Side-chain changes in an antibody Fv modelled against an Agromyces DUF7882 protein

The target, a DUF7882 domain-containing protein from Agromyces, or possibly one domain of it: MGTLHVGRITRIDLPDIVLAHVHAVVIAKLRIHEPVLVGWISPEGHRDEVLVHPTMPVVVNYDADDRIGLVRDWLERLMRSANGVGGLQLTPEAIEELAAIGGTRVDAGAPAPAS

The starting Fv, with its heavy and light variable domains: VH: EVQLVQSGAEVKKPGASVKVSCKASGYDITRSIMYWVRQAPGQGLEWIGEIYAGRNKINFNEKFKSRATLTVDTSTSTAYLELSSLRSEDTAVYYCAREGTDDYWGQGTLVTVSS VL: DIQMTQSPSSLSASVGDRVTITCKASQNVRFFLAWFQQKPGKAPKGLIRSISYLQSGVPSRFSGSGSGTDFTLTISSLQPEDFATYYCQQHRYTTVTFGQGTKVEIK

The two are predicted to dock like this:
Amino acid sequence: MGTLHVGRITRIDLPDIVLAHVHAVVIAKLRIHEPVLVGWISPEGHRDEVLVHPTMPVVVNYDADDRIGLVRDWLERLMRSANGVGGLQLTPEAIEELAAIGGTRVDAGAPAPAS
Amino acid sequence: EVQLVQSGAEVKKPGASVKVSCKASGYDITRSIMYWVRQAPGQGLEWIGEIYAGRNKINFNEKFKSRATLTVDTSTSTAYLELSSLRSEDTAVYYCAREGTDDYWGQGTLVTVSS
Amino acid sequence: DIQMTQSPSSLSASVGDRVTITCKASQNVRFFLAWFQQKPGKAPKGLIRSISYLQSGVPSRFSGSGSGTDFTLTISSLQPEDFATYYCQQHRYTTVTFGQGTKVEIK
Repeated sequence: MGTLHVGRITRIDLPDIVLAHVHAVVIAKLRIHEPVLVGWISPEGHRDEVLVHPTMPVVVNYDADDRIGLVRDWLERLMRSANGVGGLQLTPEAIEELAAIGGTRVDAGAPAPAS
Repeated sequence: EVQLVQSGAEVKKPGASVKVSCKASGYDITRSIMYWVRQAPGQGLEWIGEIYAGRNKINFNEKFKSRATLTVDTSTSTAYLELSSLRSEDTAVYYCAREGTDDYWGQGTLVTVSS
Repeated sequence: DIQMTQSPSSLSASVGDRVTITCKASQNVRFFLAWFQQKPGKAPKGLIRSISYLQSGVPSRFSGSGSGTDFTLTISSLQPEDFATYYCQQHRYTTVTFGQGTKVEIK
């Protein structure tokens, strides 16, 4: 798991491959001076959002630093979301779908439920 | 380019141990999961376990947990599988693999256990 | 443990045929479903991750679909190099399981 930092107090924990994609999309928006709305589900289960303004610092901390490849189809999907009214929504399903491409196990550390 | 090169074939007697090596090049072995799979003659793939050396995290198939040891020597970029208390049903080709957006596999190591 | 069951165990097909292989998981594996190809005497090769994502260098005639517990690998027009054994794999939790494999043979 890596971390996206926005401004002074907002942090969002994401699998490294997801973090790389989100960071690329946020940078693309901020370079053209457009704010981007980013939404996610907190560990407590609450729906959280932050409007990332071009004047805010954005810092990423990766858990494992090796070769985080960007998946073109996913960059395009996330950019379309970021350009829309609803902003960049990091749903648990989207996080898992992208994480599964990189082999990251978002449920890692938990055994399979007994059948 | 990522390459995984395994040690040569081995013949062992029941009750012995075997240690299979997997030398990685083209990436940092401490920053991805290395996993091990075996394939008995004429049979399918069986996952043995995995090691994430950078986080000292190891997961095993319960079937092998008492007999298998996974290690990484970072100075030589080499992963090891050691399997003890060998029996004839341990005769198989043993593969190492690196998980990522693309999977990379070693060439396989035949281990034959016969009296 | 999550069991992965493939159907059929083997099939015979001709070049140009559309081939469909199914994989059923005993529990929901979400997106953590991959497909591998193995030719005799060779190591497995990754084909698909996250149900439908083609790995680098995999021809577009391969596709994956499904959700939850039921998954499909499709080869739209079988080529001579596609005669191999195919495995599905789940990797949702701390343990990984493969299906038993599907052998695709030339008719």

The site spanned an acidic target loop (Asp63, Asp65, Asp66), a helical face bearing Glu93, Glu96, Glu97, Ala100 and Ile101, and a loop running from Gly103 past Pro113. The heavy chain met the acidic loop and paired Glu50 and Glu99 with target Arg105, while the light chain covered much of the helix and the long loop. Residues are numbered sequentially along each chain, not by an antibody convention.

All structures here were computed, as was every gain, loss or neutral effect; none was measured. Each mutant was compared with the baseline, the best design up to that point.

The first mutant combined heavy p.Gly100Ala/light p.Tyr53Arg. Heavy Gly100, in CDR-H3, had grazed target Ile101 and Gly102, and light Tyr53, in CDR-L2, had packed against Val71 and Ile101. Predicted affinity decreased sharply, and no reliable pose emerged. Arginine may have suited that nonpolar patch poorly, but the two effects could not be separated.

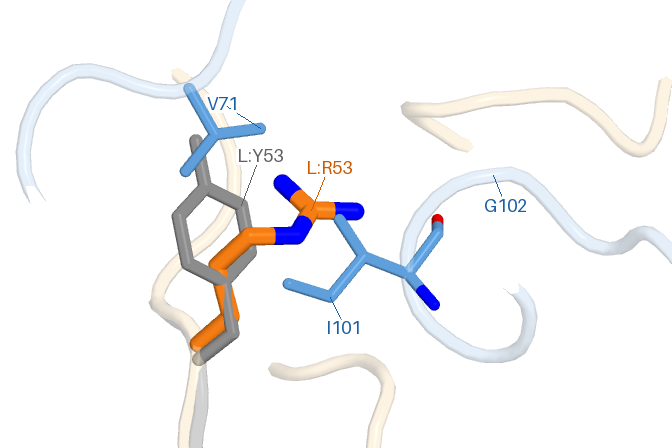
Light p.Tyr53Arg beside target Val71, Ile101 and Gly102, with the old side chain gray, the new one orange and target residues blue. Dashes in these pictures mark polar contacts in a single prediction; the text counts only contacts that most of the models share.

Heavy p.Tyr27His altered a CDR-H1 residue that only brushed target Asp66. The mutant was far inferior by the score and could not be placed with confidence. So faint a contact did not explain the loss; the tyrosine may have supported the shape of its own loop.

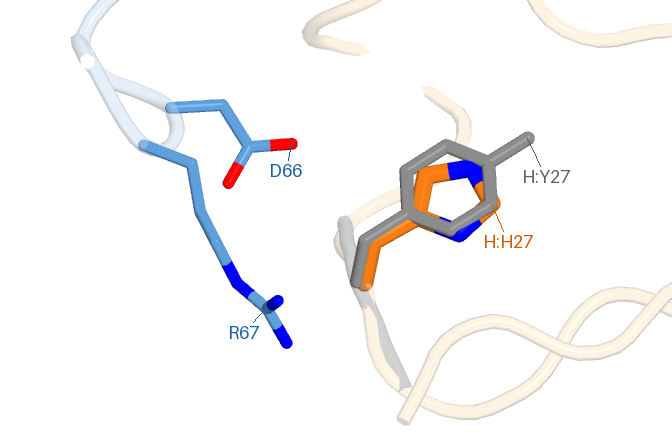
Heavy p.Tyr27His near target Asp66 and Arg67.

Light p.Arg92Val replaced a CDR-L3 arginine that formed a salt bridge with target Asp107. Computed binding went down steeply, leaving the pose uncertain. Valine could not pair with the carboxylate, and its branching close to the backbone may also have disturbed the loop.

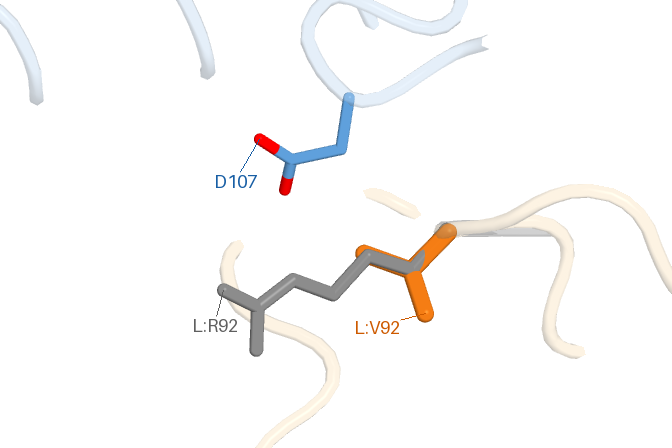
Light p.Arg92Val with target Asp107.

In the same loop, light p.Thr94Asn changed a residue that lay against target Gly109 and Ala110 and shared a backbone-to-backbone hydrogen bond with Ala110. Predicted affinity was essentially unchanged, and the baseline stayed. Asparagine preserved these contacts, probably because they depended largely on the main chain.

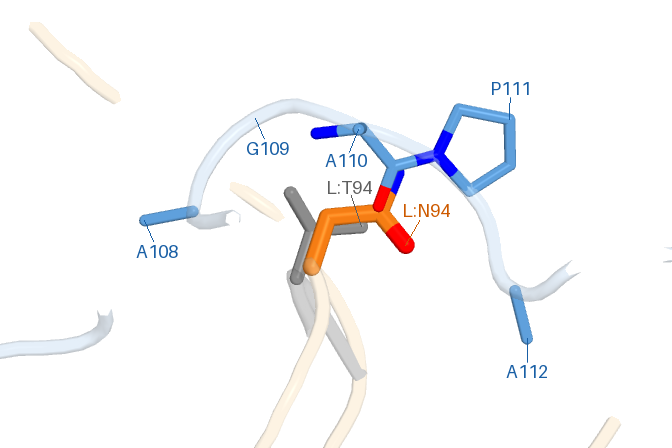
Light p.Thr94Asn along target Ala108 to Ala112.

Heavy p.Ile33Leu exchanged isomers at a CDR-H1 position in marginal contact with target Arg105. The change was computed to be neutral and was not kept. Leucine touched Arg105 just as lightly, suggesting that either shape fitted, although light Phe32 lost its packing on Glu96.

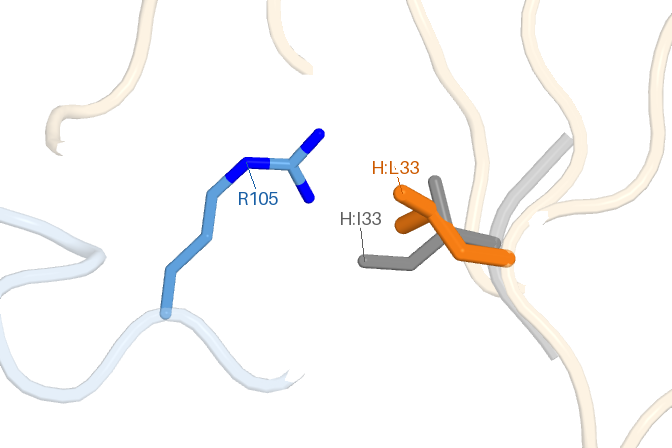
Heavy p.Ile33Leu next to target Arg105.

Heavy p.Arg31Lys concerned a CDR-H1 residue that rested on target Asp65 and Asp66 and was salt-bridged to Asp65. The modelled interaction remained about as strong, so arginine was retained. Lysine packed on Ala64 and Asp65 without the bridge; a positive charge near the acidic loop may have been enough.

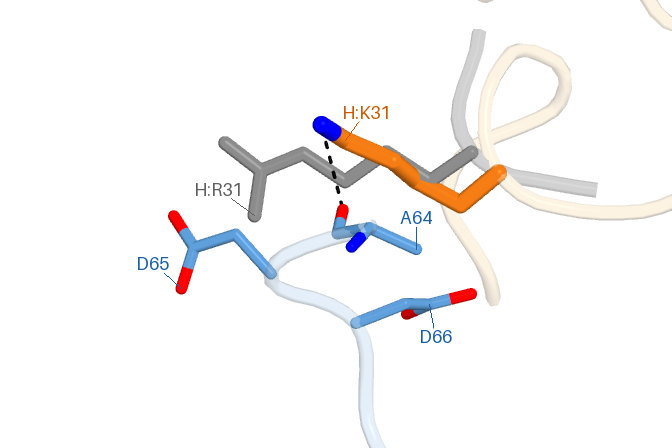
Heavy p.Arg31Lys beside target Ala64, Asp65 and Asp66.

Heavy p.Gly100Ser added a small polar side chain where glycine had skimmed target Ile101 and Gly102. The mutant was level with the baseline by the score and did not replace it. Serine made the same glancing contacts, and this tolerance hinted that light Tyr53 had mattered more in the first mutant. Light Arg92 also lost its bridge to Asp107, so that bridge alone probably did not account for the valine result.

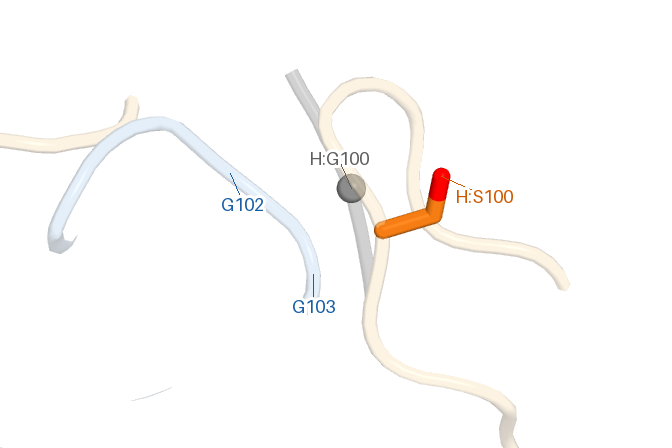
Heavy p.Gly100Ser near target Gly102 and Gly103.

Light p.Arg49Asp reversed the charge of a framework residue that packed on target Ile101 and hydrogen-bonded to its backbone. This was computed to be highly unfavorable, with no dependable pose. Aspartate was probably too short to cover Ile101, and its charge would have been ill suited to the carbonyl oxygens at the end of the helix.

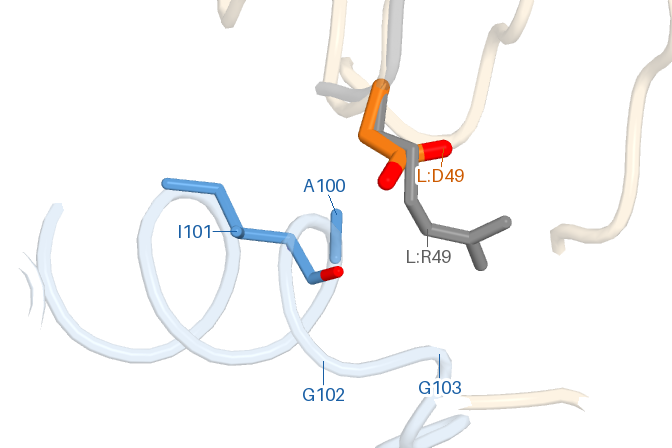
Light p.Arg49Asp beside target Ala100 to Gly103.

Light p.Phe31Ser removed a CDR-L1 ring that lay across target Glu93, Glu96 and Glu97. The modelled interaction got weaker, and the arrangement of the complex became uncertain. Glutamates offer nonpolar methylene groups beneath their charged tips, a surface that phenylalanine could cover and serine presumably could not.

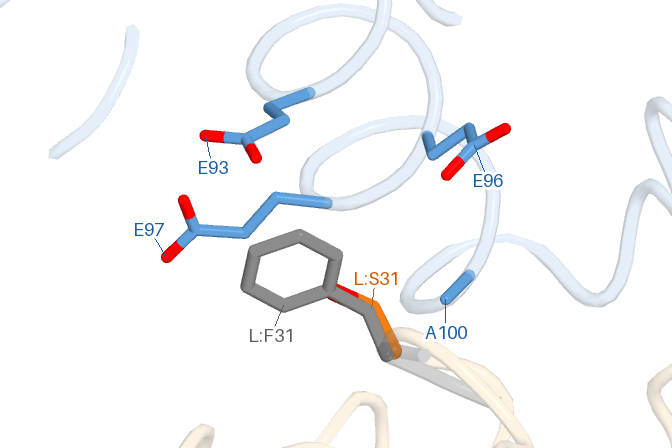
Light p.Phe31Ser facing target Glu93, Glu96, Glu97 and Ala100.

Light p.His91Gln changed a CDR-L3 residue whose backbone hydrogen-bonded to target Arg105. Predicted affinity decreased greatly, and no trustworthy pose was found. Glutamine could in principle have made the same backbone bond, so that contact did not explain the result.

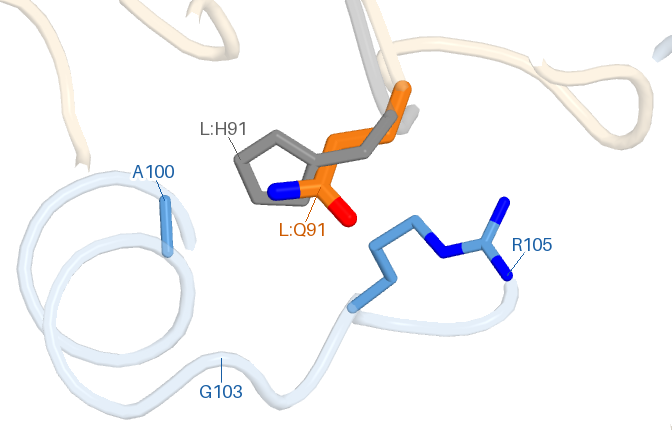
Light p.His91Gln with target Ala100, Gly103 and Arg105.

Light p.His91Arg put a longer, charged side chain at that same position, again in place of the histidine bonded to target Arg105. Computed binding fell far below the baseline, with the pose unresolved. Repulsion from Arg105 was possible, but uncharged glutamine had fared badly too, suggesting a need for the compact ring itself.

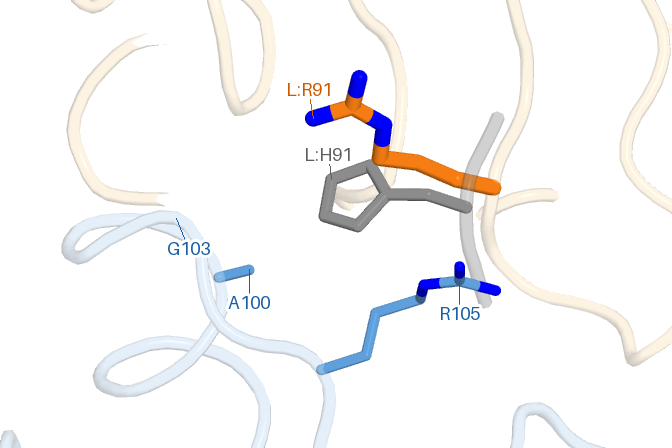
Light p.His91Arg with target Ala100, Gly103 and Arg105.

The next mutant carried heavy p.Arg31Met/light p.Tyr93Phe. Heavy Arg31 had engaged target Asp65 and Asp66, and light Tyr93, in CDR-L3, had packed along Asp107, Pro111, Ala112 and Pro113. The pair was computed to be strongly unfavorable and gave no convincing pose. Methionine removed the charge that lysine had preserved, while phenylalanine removed a hydroxyl; either or both could have been responsible.

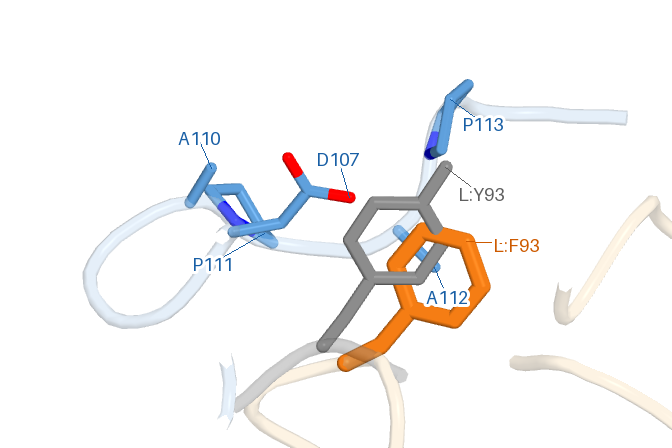
Light p.Tyr93Phe against target Asp107 and Ala110 to Pro113.

Heavy p.Thr101Gln/light p.Phe32Tyr altered CDR-H3 and CDR-L1 together. Heavy Thr101 had packed on target Ile101, and light Phe32 on Glu96, Ala100 and Val106. Predicted affinity increased, and this mutant became the baseline.

Heavy Gln101 kept Ile101, reached Ile17 and Gly69, and hydrogen-bonded to the Gly69 backbone, while its own backbone bonded to Asp66. Light Tyr32 packed on Ala100 and Arg105. Elsewhere, light Tyr53 gained a hydrogen bond to Glu97, and light Arg49 lost its bond to Ile101. The reach and polar tip of glutamine offered a plausible explanation, but neither change was tested alone.

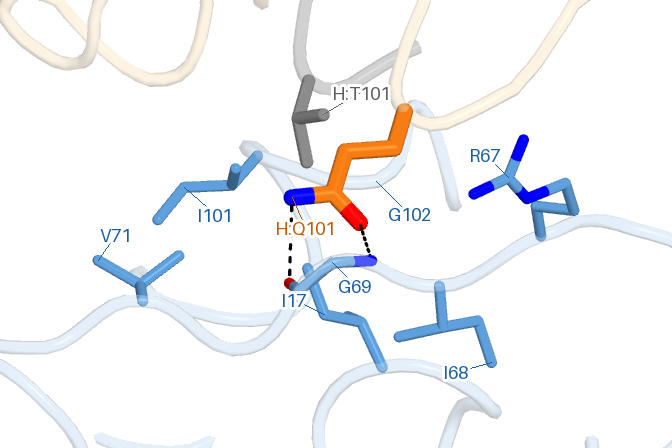
Heavy p.Thr101Gln among target Ile17, Arg67 to Gly69, Val71 and Ile101.

Light p.Ser50Arg enlarged a CDR-L2 residue that packed on target Ala100 and Ile101 and hydrogen-bonded to the Glu97 backbone. The modelled interaction became much weaker, and the pose was no longer well defined. Despite the acidic neighborhood, there was probably too little room for arginine so close to the helix.

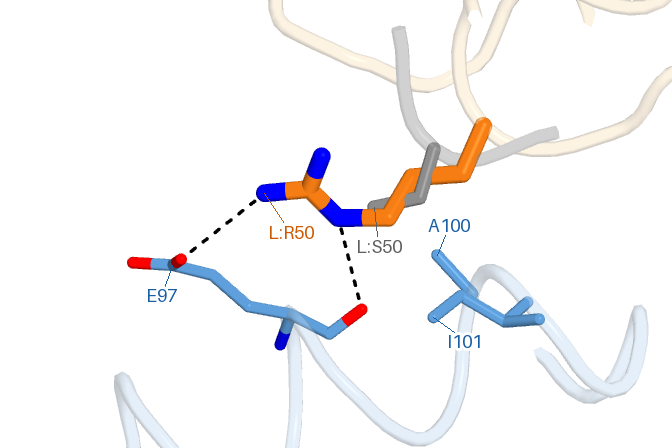
Light p.Ser50Arg beside target Glu97, Ala100 and Ile101.

Light p.Ser50Phe set an aromatic ring in place of the same serine, next to target Glu97, Ala100 and Ile101. It was far inferior by the score and lacked a credible pose. Charged and nonpolar replacements had now fared alike, pointing to excess bulk or loss of the serine hydrogen bond.

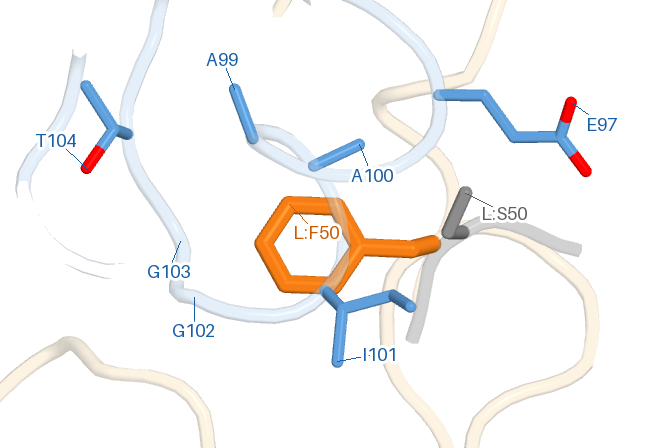
Light p.Ser50Phe beside target Glu97 and Ala99 to Thr104.

Heavy p.Ser32Thr/light p.Arg30Thr changed the first CDR of each chain. Heavy Ser32 had just reached target Asp65, and light Arg30 had formed a salt bridge with Glu96. Computed binding held roughly steady, and neither change was adopted. Heavy Thr32 packed on Asp66, while light Thr30 packed on Glu96 and hydrogen-bonded to it. Light Tyr32 and Arg49 gained bonds to the backbones of Thr104 and Ile101, respectively. Together these contacts may have offset the missing bridge.

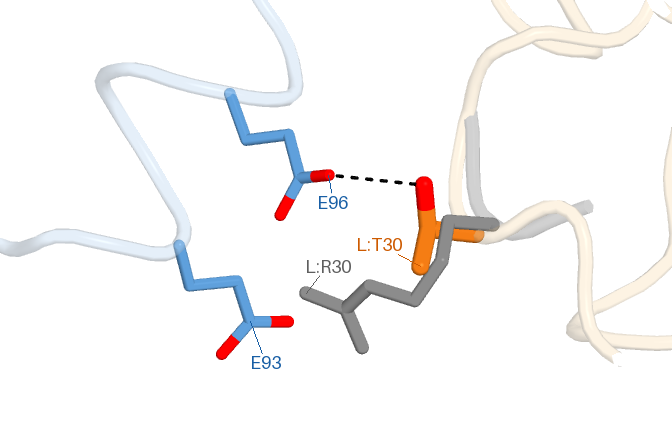
Light p.Arg30Thr with target Glu93 and Glu96.

Light p.Ser52Lys introduced a charge at a CDR-L2 position with no persistent target contact. The change was computed to be favorable and joined the baseline. The contacts did not explain this: lysine sat near the like charge of target Arg77, and light Ile2 lost its packing on Ala112. Longer-range attraction to the acidic helix was one possibility.

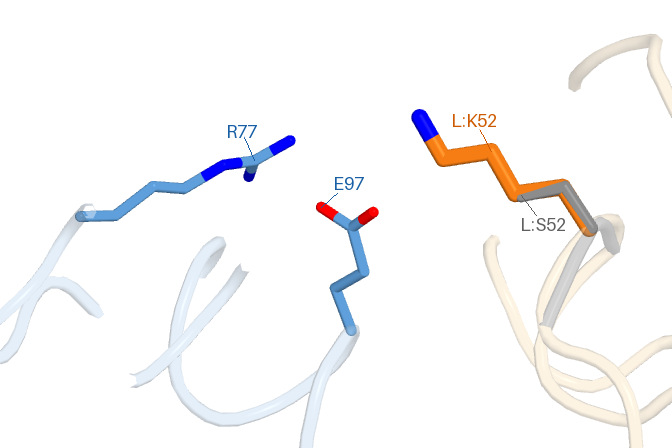
Light p.Ser52Lys near target Arg77 and Glu97.

Heavy p.Gly54Arg placed a long side chain on a CDR-H2 residue that had made no lasting contact with the target. The modelled interaction got stronger, and the change was carried forward. Arg54 formed a salt bridge with target Asp63, already a partner of heavy Arg55. Heavy Tyr52 gained packing on Asp63 and a hydrogen bond to its backbone, and light Ile2 returned to Ala112. The added charge probably helped secure the acidic loop.

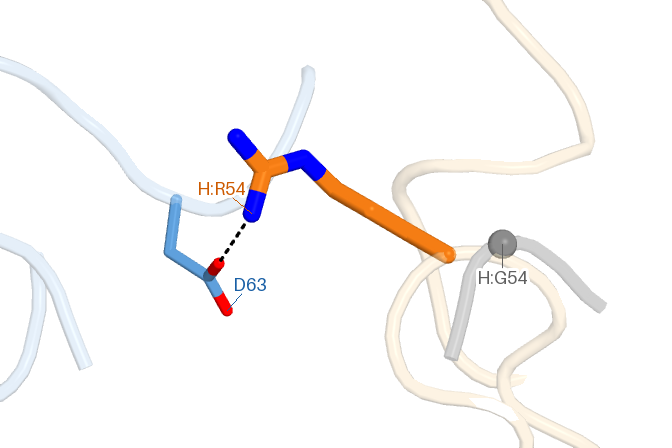
Heavy p.Gly54Arg with target Asp63.

This last mutant was the best overall. It carried heavy p.Gly54Arg/p.Thr101Gln and light p.Phe32Tyr/p.Ser52Lys, had a confidently predicted interface, and was far superior to the starting Fv by the score.

Its sequence was: VH: EVQLVQSGAEVKKPGASVKVSCKASGYDITRSIMYWVRQAPGQGLEWIGEIYARRNKINFNEKFKSRATLTVDTSTSTAYLELSSLRSEDTAVYYCAREGQDDYWGQGTLVTVSS VL: DIQMTQSPSSLSASVGDRVTITCKASQNVRFYLAWFQQKPGKAPKGLIRSIKYLQSGVPSRFSGSGSGTDFTLTISSLQPEDFATYYCQQHRYTTVTFGQGTKVEIK

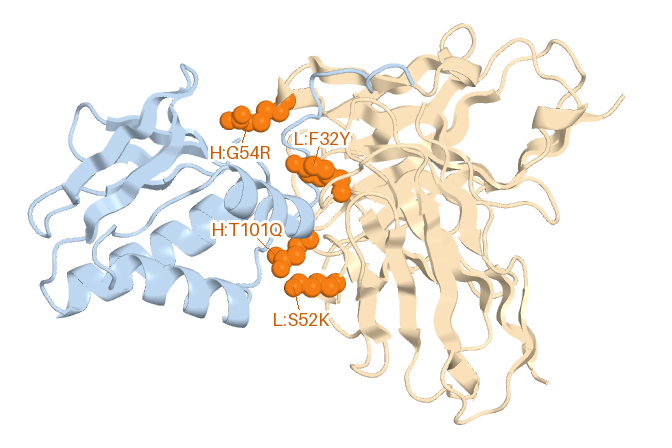
The whole final complex, with the target pale blue, the binder pale orange and side chains that differ from the start as orange spheres.

At the target's acidic loop, the predictions favored positive side chains: heavy Arg54 and Arg55 at Asp63, arginine or lysine at heavy 31 near Asp65, and heavy Arg98, which bridged to Asp66 in the final model. Heavy Glu50 supplied the opposite charge for target Arg105. Glutamine at heavy 101, reaching toward Ile17 and Gly69, was favored in combination with tyrosine at light 32.

Along the target helix, the favored arrangement had aromatic rings at light 31, 32 and 53, a small serine at light 50, arginine at light 49 over Ile101, and lysine at light 52 for reasons that remained unclear. Against the long loop it retained light His91, Arg92 and Tyr93, while light 94 accepted threonine or asparagine.

The predictions argued against bulk at light 50, an acid at light 49, serine at light 31, valine at light 92, and the tested replacements of light His91 and heavy Tyr27. Added positive charge was favored at positions that had been out of contact, but not where it displaced light Ser50 or His91.